Client: How does a small helical binder cover a beta-sheet face where greasy side chains lie among charged ones? It has to bury the first kind without leaving the second short of water or a partner. The target is a PilZ domain-containing protein from Acidobacteriota.

The target sequence: MEERRQTERVKVALDARWEGVLAQCSGTVVDLSITGCFILTPDQVQPKELIRIEIALPSSGQLYLWGEVVYQVSEMGFALRFTGMEDTEQAMLELLMNYLHEAESELQTCA

The starting minibinder, 63 residues long: SRVRREYDEHMRSGGTPKEFFAKVTDERMAGEDPDVVRNVKESAVELLSEAQVMRFLRAMMEN

Here is the predicted structure of the unmutated complex.
Amino acid sequence: MEERRQTERVKVALDARWEGVLAQCSGTVVDLSITGCFILTPDQVQPKELIRIEIALPSSGQLYLWGEVVYQVSEMGFALRFTGMEDTEQAMLELLMNYLHEAESELQTCA
Amino acid sequence: SRVRREYDEHMRSGGTPKEFFAKVTDERMAGEDPDVVRNVKESAVELLSEAQVMRFLRAMMEN
Repeated sequence: MEERRQTERVKVALDARWEGVLAQCSGTVVDLSITGCFILTPDQVQPKELIRIEIALPSSGQLYLWGEVVYQVSEMGFALRFTGMEDTEQAMLELLMNYLHEAESELQTCA
Repeated sequence: SRVRREYDEHMRSGGTPKEFFAKVTDERMAGEDPDVVRNVKESAVELLSEAQVMRFLRAMMEN
């Protein structure tokens, strides 16, 4: 039960700002799990690059996480694996994921 | 600037920004993991706002 929730990915559309080696850029998180996300942005990143990401919460406020670039889809976006999470960041992300799972289940998502 | 020209032609033909985003997704993500491509396209249809789509497209058009 808990194991499946920790690895399950949810479709989202959360505004985000991210900072890589050179500069901070904007994007939209479109795929989120407890372990990572995919960020829609045409800006370039490098494999293994360390990223600081600020994700806008649905209610208000922000969630700040560190991540490492896993792969990039040229001019479309990149995948992050979250790293170095403190207990409070983990708890906030788990609460967000629970909220998002409830919102998704209220929408018809079957094909 | 090539993307900008293509976007302008798309809009002149009566298309929408989300339709153009889907076209760009198909072109740029050809050969990528089909599950990732599907999630991006479904998010665009189901969840992304026009403003979010336009911010992405403006950035891609380069500015």

Consultant: The site has a hydrophobic patch formed by target Val30, Phe38, Leu40, Val73 and Met76, bordered by its charged Lys11, Asp31, Asp43 and Glu75. All structures and binding effects here come from computation rather than measurement. Each design is made from the running best and compared with it.

Client: What does Thr25Val do? Binder Thr25, in helix 2, rests against target Met76.

Consultant: It is computed to be neutral, so the start remains the running best. Valine only grazes target Met76. It has nearly the shape of threonine, which suggests that the hydroxyl is dispensable.

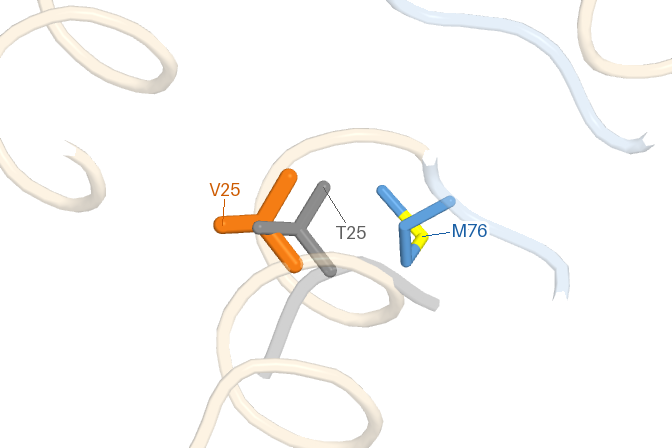
Thr25Val is shown beside target Met76, with the old side chain gray, the new one orange and target residues blue. These views use one predicted model apiece and draw its polar contacts as dashes; the text goes by what most predictions agree on, which may be fewer bonds.

Client: And Arg28His with Glu42Gln? Binder Arg28 forms a salt bridge with target Glu75 and touches Met76, while binder Glu42, in helix 3, pairs with target Lys11.

Consultant: Predicted stability hardly changes, and neither is kept. His28 lies against target Glu75 and Met76, Gln42 hydrogen-bonds to target Lys11, and binder Val36 gains contact with target Phe38. These two salt bridges appear replaceable.

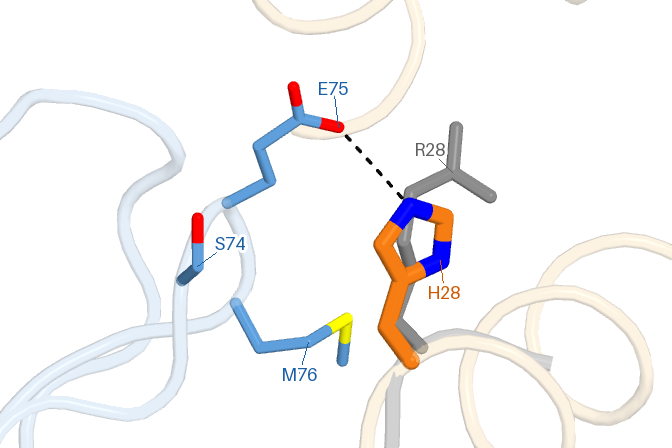
Arg28His is shown with target Ser74, Glu75 and Met76.

Client: What about Val24Trp with Ser43Ile? Binder Val24 skims target Met76. Binder Ser43, in helix 3, touches target Val30 and hydrogen-bonds to its backbone.

Consultant: The pair is predicted to destabilize the complex. Trp24 meets target Met76 and Ile43 meets target Lys11 and Val30, but the hydrogen bond is gone, and binder Leu48 shifts from target Ala13 to Leu40. The lost bond or the added bulk at either position could be responsible.

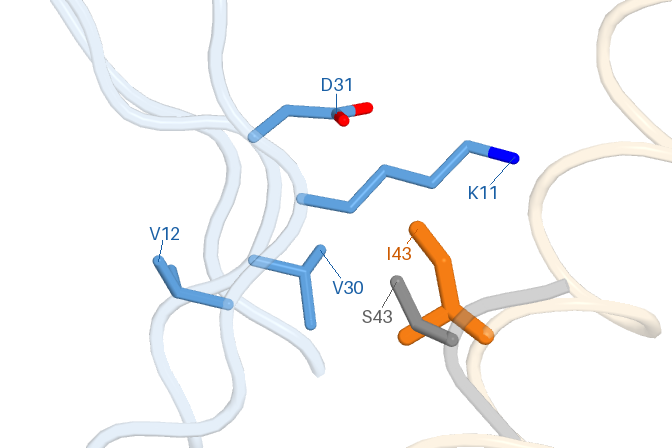
Ser43Ile is shown among target Lys11, Val12, Val30 and Asp31.

Client: Suppose that serine changes through Ser43Leu, together with Phe56Pro. Binder Phe56, in helix 4, covers target Leu40, Thr41, Pro42 and Met76.

Consultant: That is computed to be strongly unfavorable. No reliable bound arrangement emerges, so there are no new contacts to read. Proline may disrupt helix 4, and leucine lacks the serine hydroxyl, but their effects cannot be separated.

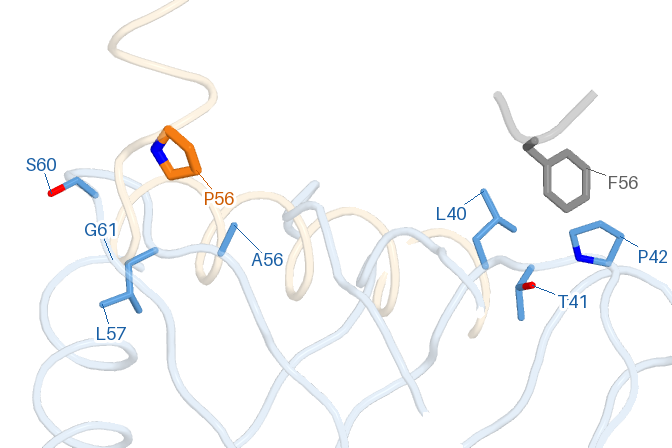
Phe56Pro is overlaid on the earlier design's pose, near target Leu40, Thr41 and Pro42.

Client: How does Glu32Asp fare? Binder Glu32 sits in the loop after helix 2, against target Val73.

Consultant: It is predicted to destabilize the complex. Aspartate keeps the charge but is one methylene shorter and scarcely reaches target Val73, so the length of glutamate probably matters.

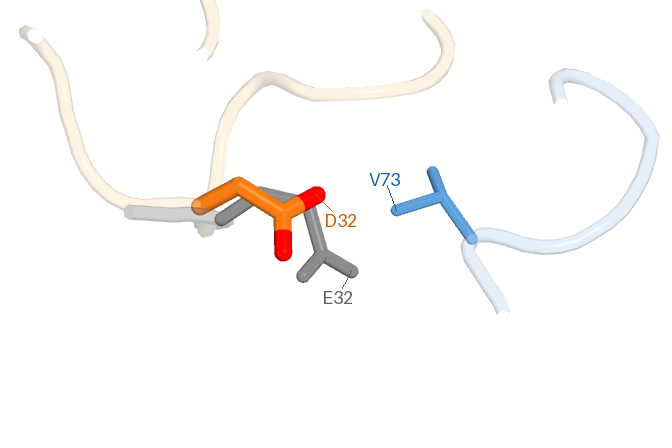
Glu32Asp is shown next to target Val73.

Client: And Leu48Met? Binder Leu48, in the loop between helices 3 and 4, touches target Ala13.

Consultant: This mutation is predicted to stabilize the complex, and the design becomes the running best. Met48 keeps target Ala13 and also reaches Thr28 and Leu40 on the sheet. A longer, unbranched side chain can plausibly bend toward the hydrophobic patch more easily than leucine.

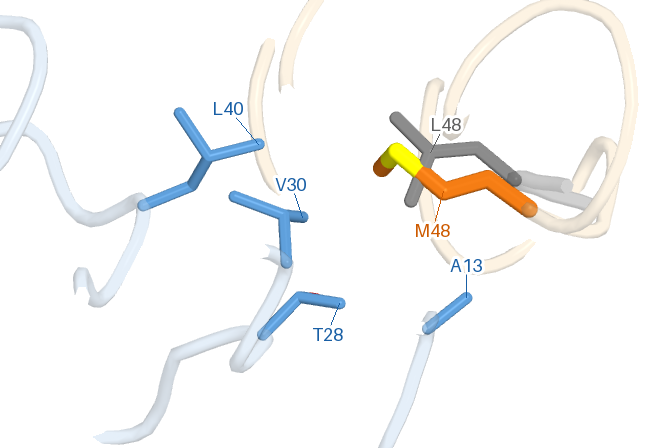
Leu48Met is shown with target Ala13, Thr28, Val30 and Leu40.

Client: What happens with Glu32Asp plus Ala59Glu? Binder Glu32 leans on target Val73, and binder Ala59, in helix 4, on target Pro42.

Consultant: The combination is computed to be unfavorable. Asp32 only brushes target Tyr71 and Val73. Glu59 still touches target Pro42 but brings a negative charge near target Asp43. Repulsion may contribute, although Glu32Asp is already unfavorable alone in the earlier prediction.

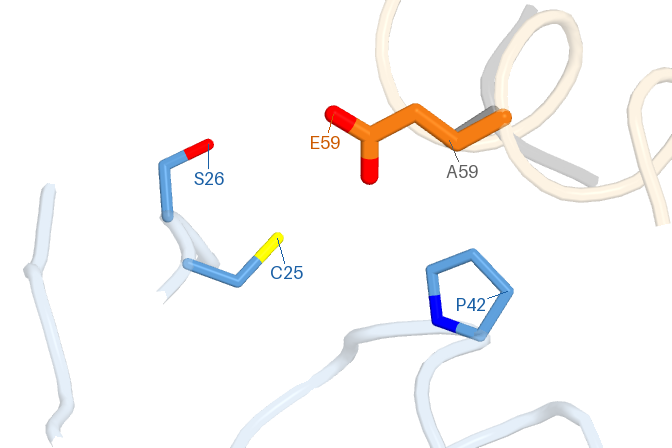
Ala59Glu is shown with target Cys25, Ser26 and Pro42.

Client: What about Leu47Thr? Binder Leu47 ends helix 3 and lies on target Lys11 and Val12.

Consultant: It is predicted to destabilize the complex. Thr47 retains target Lys11 and trades packing against Val12 for a hydrogen bond to its backbone. That bond competes with water and probably fails to repay the lost nonpolar contact.

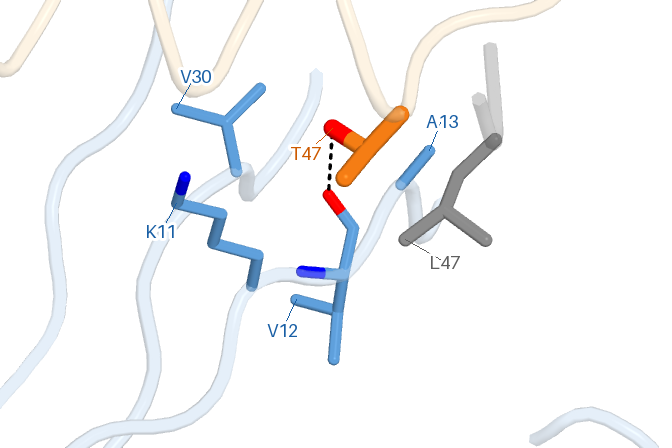
Leu47Thr is shown beside target Lys11, Val12, Ala13 and Val30.

Client: And Phe21Arg with Glu32Asn? Binder Phe21, in helix 2, contacts target Leu40, and binder Glu32 contacts target Val73.

Consultant: Together they are computed to be highly unfavorable, and the binder cannot be placed with confidence. Burying a charge against leucine is likely costly, but position 32 is also shortened, so the arginine cannot take all the blame.

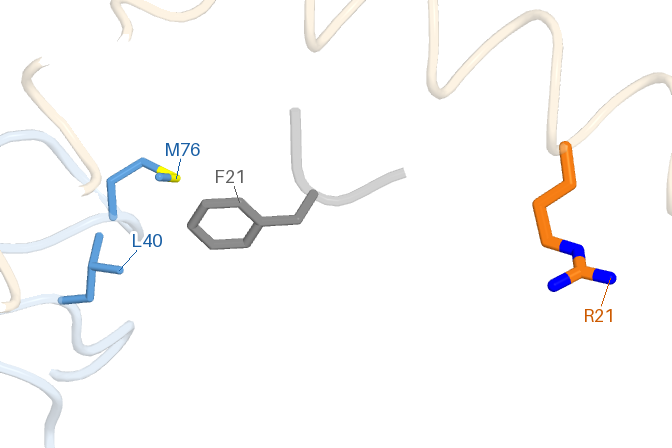
Phe21Arg is overlaid on the earlier design's pose, with target Leu40 and Met76.

Client: What does Met29Tyr do? Binder Met29, in helix 2, nestles among target Phe38, Val73 and Met76.

Consultant: The computed effect is unfavorable. Tyr29 hydrogen-bonds to the backbone of target Ser74 and Glu75 but leaves Phe38. Among other losses, the salt bridge from binder Glu46 to target Lys11 disappears. A rigid ring seems to fit this hydrophobic spot less well than flexible methionine.

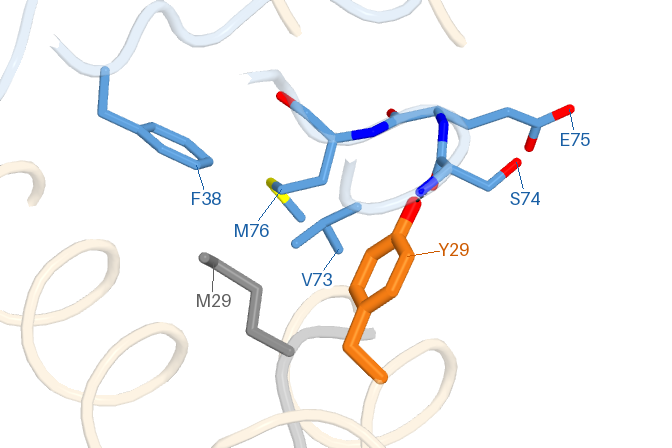
Met29Tyr is shown with target Phe38, Val73, Ser74, Glu75 and Met76.

Client: How about Asn39His with Phe56Val? Binder Asn39, in helix 3, touches target Lys11 and hydrogen-bonds to Asp31. Binder Phe56 spans target Leu40, Thr41, Pro42 and Met76.

Consultant: The pair is predicted to stabilize the complex greatly, and both join Met48 in the running best. His39 keeps the bond to target Asp31 and lies along Arg9, Val10 and Lys11. Val56 touches just target Leu40 and Met76.

Elsewhere, binder Arg28 gains a bond to the backbone of target Ser74, binder Val40 meets target Val30, and binder Glu32 moves from target Val73 to Tyr71. Binder Met48 and Gln52 let go of target Ala13. The binder appears to settle differently, though this design alone cannot say which mutation drives that.

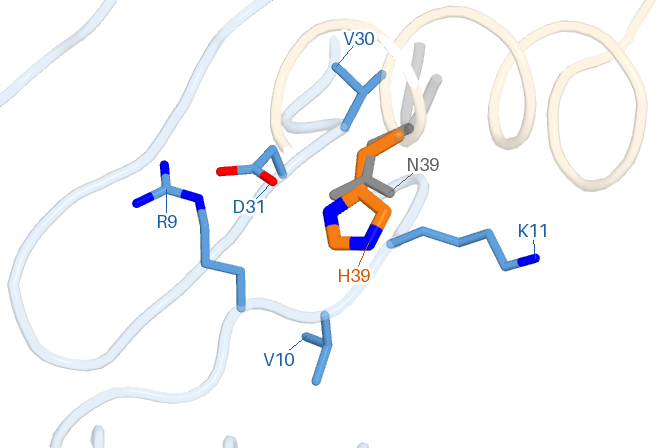
Asn39His is shown with target Arg9, Val10, Lys11, Val30 and Asp31.

Client: And Glu32Trp with Asp35Glu? Binder Glu32 now rests on target Tyr71, while binder Asp35, in helix 3, is at the fringe of target Arg9 and Asp31.

Consultant: This design is computed to be unfavorable. Trp32 spreads over target Phe38, Tyr71, Gln72 and Val73, and Glu35 reaches target Arg9. The added contacts do not explain the result.

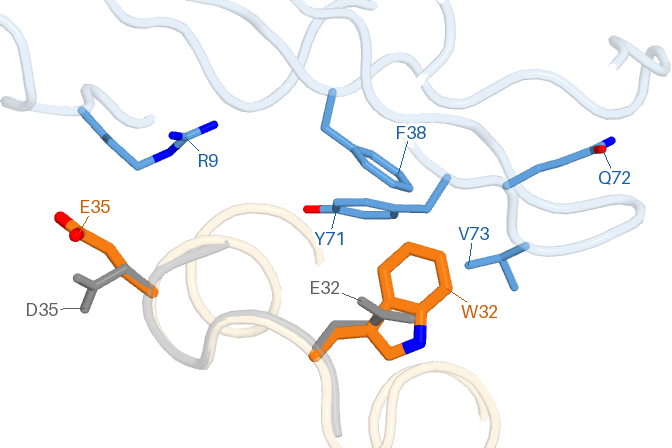
Glu32Trp and Asp35Glu are shown with target Arg9, Phe38, Tyr71, Gln72 and Val73.

Client: What about Met29His, at the binder methionine that touches target Phe38, Val73 and Met76?

Consultant: It is predicted to destabilize the complex severely, leaving no trustworthy binding geometry. Like tyrosine, histidine puts a rigid ring with polar atoms into nonpolar surroundings. Both results suggest a need for a pliable hydrophobic chain.

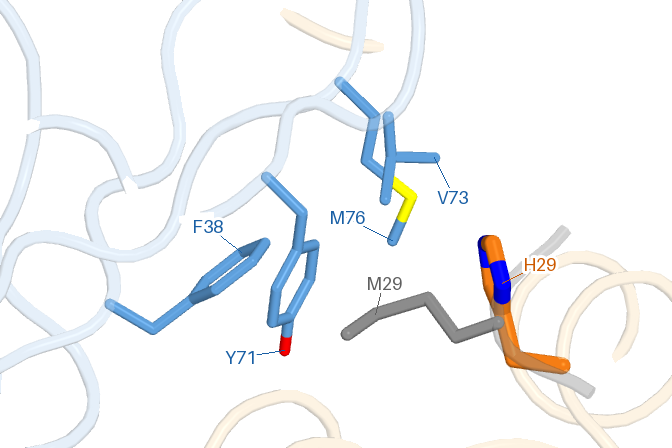
Met29His is overlaid on the earlier design's pose, among target Phe38, Tyr71, Val73 and Met76.

Client: How do His39Ile and Arg55Lys fare? Binder His39 bonds to target Asp31 and lines Arg9 through Lys11. Binder Arg55, in helix 4, hydrogen-bonds to target Ser26, touches Pro42 and forms a salt bridge with Asp43.

Consultant: They are computed to be unfavorable together. Ile39 touches target Arg9, Lys11 and Asp31 without a hydrogen bond, and Lys55 makes no lasting contact. Either loss could matter. Lysine keeps the charge but lacks the branched group that lets arginine bond to several partners across a wide span.

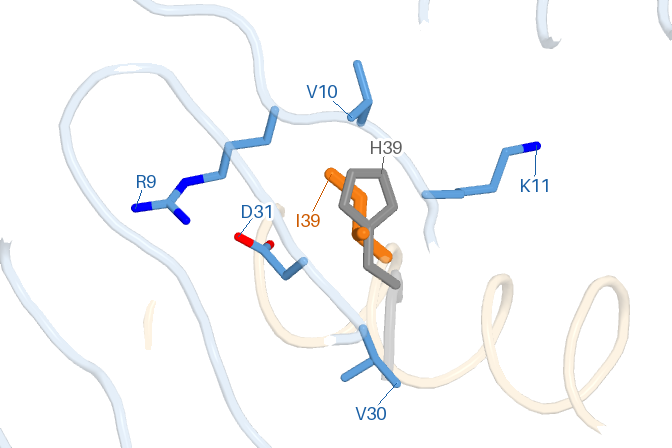
His39Ile is shown with target Arg9, Val10, Lys11, Val30 and Asp31.

Client: And His39Asn alone, which restores the original binder residue beside target Arg9 through Lys11 and Asp31?

Consultant: Predicted stability is about the same, and His39 stays. Asn39 hydrogen-bonds to target Asp31 and the backbone of Val10, while binder Arg55 loses its salt bridge. Since undoing the histidine costs little, Phe56Val probably supplies most of the earlier gain.

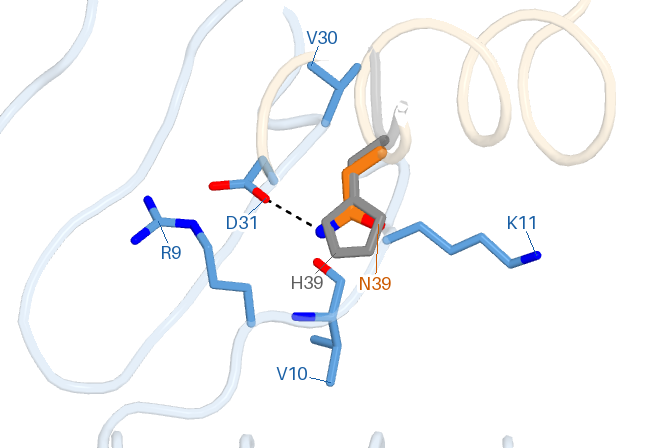
His39Asn is shown with target Arg9, Val10, Lys11, Val30 and Asp31.

Client: What about Gln52His with Val56Tyr? In helix 4, binder Gln52 lightly touches target Asp15 and Thr28, and binder Val56 sits on target Leu40 and Met76.

Consultant: The pair is computed to be neutral and is not kept. Both new residues hydrogen-bond to target Thr28, and Tyr56 also covers target Gly27 and Leu40 through Pro42. Binder Met48 and Arg55 lose contacts in that same area, so gains and losses may cancel. A large ring can evidently fit at position 56, at least alongside His52.

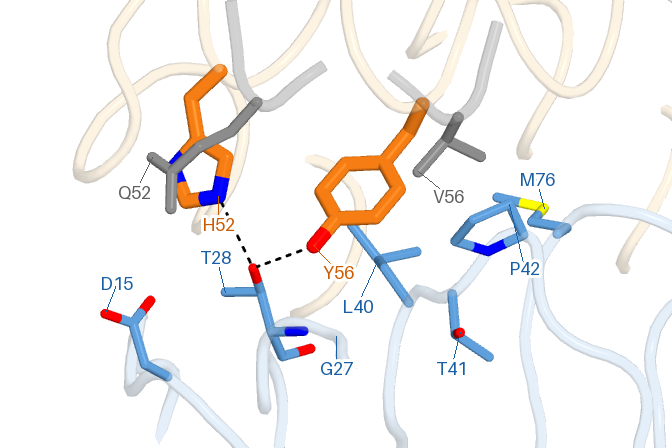
Val56Tyr and Gln52His are shown with target Asp15, Gly27, Thr28, Leu40, Thr41, Pro42 and Met76.

Client: And Leu47Glu with Ala59Ile? Binder Leu47 lies on target Lys11 and Val12, and binder Ala59 on target Pro42.

Consultant: These are predicted to destabilize the complex markedly. Glu47 abandons both partners for target Ala13. Ile59 touches target Pro42 and Glu75, while binder Arg55 loses target Pro42 and Asp43. Lost hydrophobic contact at position 47 would agree with Leu47Thr, but crowding by isoleucine may also contribute.

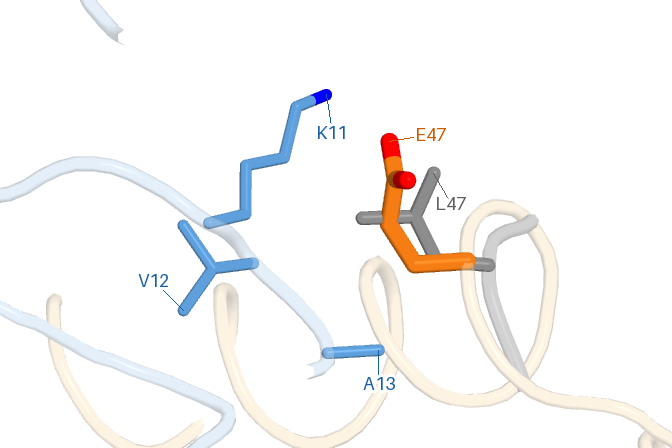
Leu47Glu is shown beside target Lys11, Val12 and Ala13.

Client: What does Thr25Leu do, where the binder threonine meets target Met76?

Consultant: It is computed to be strongly unfavorable. Leu25 still touches target Met76, but binder Phe21 no longer does, and binder Arg55 loses its bonds to target Ser26. Given that valine is tolerated, the larger leucine may wedge the binder out of position.

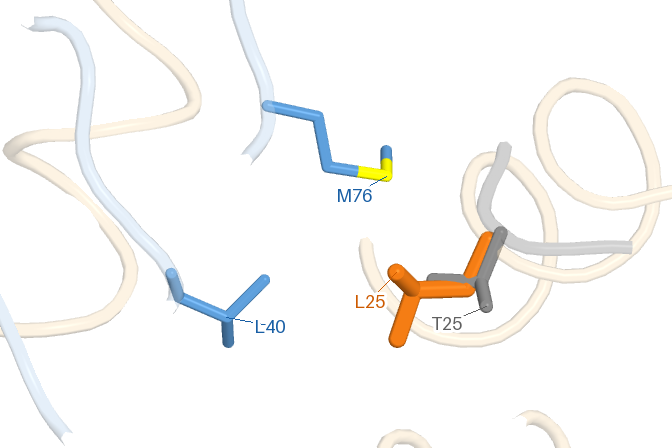
Thr25Leu is shown with target Leu40 and Met76.

Client: And Val56Met, at the binder valine resting on target Leu40 and Met76?

Consultant: Predicted stability is essentially unchanged, so valine stays. Met56 keeps both partners and adds target Thr41. Binder Asp33 and Asp35 gain salt bridges to target Arg9, while binder Arg28 and Val40 lose contacts, which may offset them. The contacts do not settle why valine and methionine both seem preferable to phenylalanine.

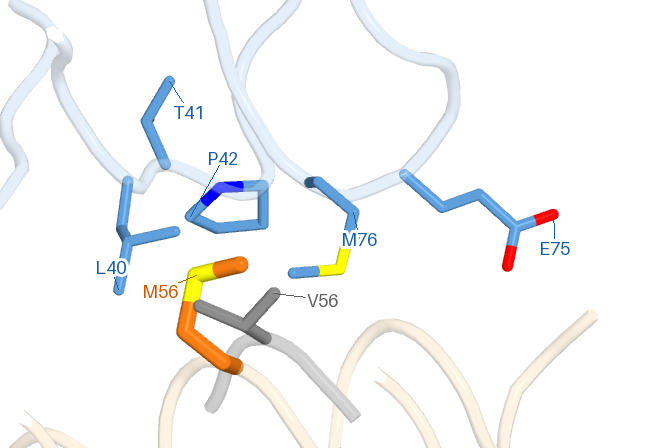
Val56Met is shown with target Leu40, Thr41, Pro42, Glu75 and Met76.

Client: Which design is best overall?

Consultant: The one carrying Asn39His, Leu48Met and Phe56Val. Together they are predicted to stabilize the complex greatly relative to the start, and the interface is modelled with confidence.

Its sequence: SRVRREYDEHMRSGGTPKEFFAKVTDERMAGEDPDVVRHVKESAVELMSEAQVMRVLRAMMEN

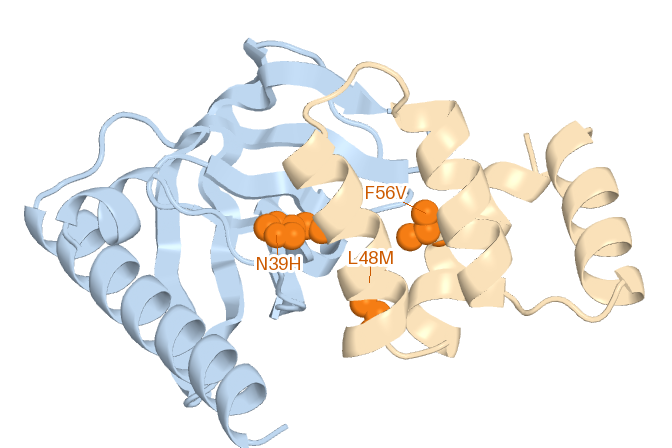
The whole final complex is shown with the target pale blue, the binder pale orange and the side chains that differ from the start as orange spheres.

Client: So what does this target want from a binder?

Consultant: The predictions favor closely fitted nonpolar side chains over the sheet, where binder Phe21, Met29, Val40, Met48 and Val56 cover the hydrophobic patch. Single mutations support flexible methionines at binder positions 29 and 48, leucine at 47, a small threonine or valine at 25, and glutamate over aspartate at 32. Valine or methionine suits position 56.

Around the rim, they favor histidine or asparagine at binder position 39, bonding to target Asp31. Binder Ser43 and Arg55 look worth keeping for their polar bonds, though that evidence, as for Phe21, comes from paired mutations. The salt bridges of binder Arg28 and Glu42 seem negotiable.

On the binder, the predictions disfavor polar rings at 29, leucine at 25 and polar residues at 47, and less certainly charge at 21, proline at 56 and larger residues at 59. Extra contacts alone do not ensure a predicted gain, especially when they displace those of a neighbor.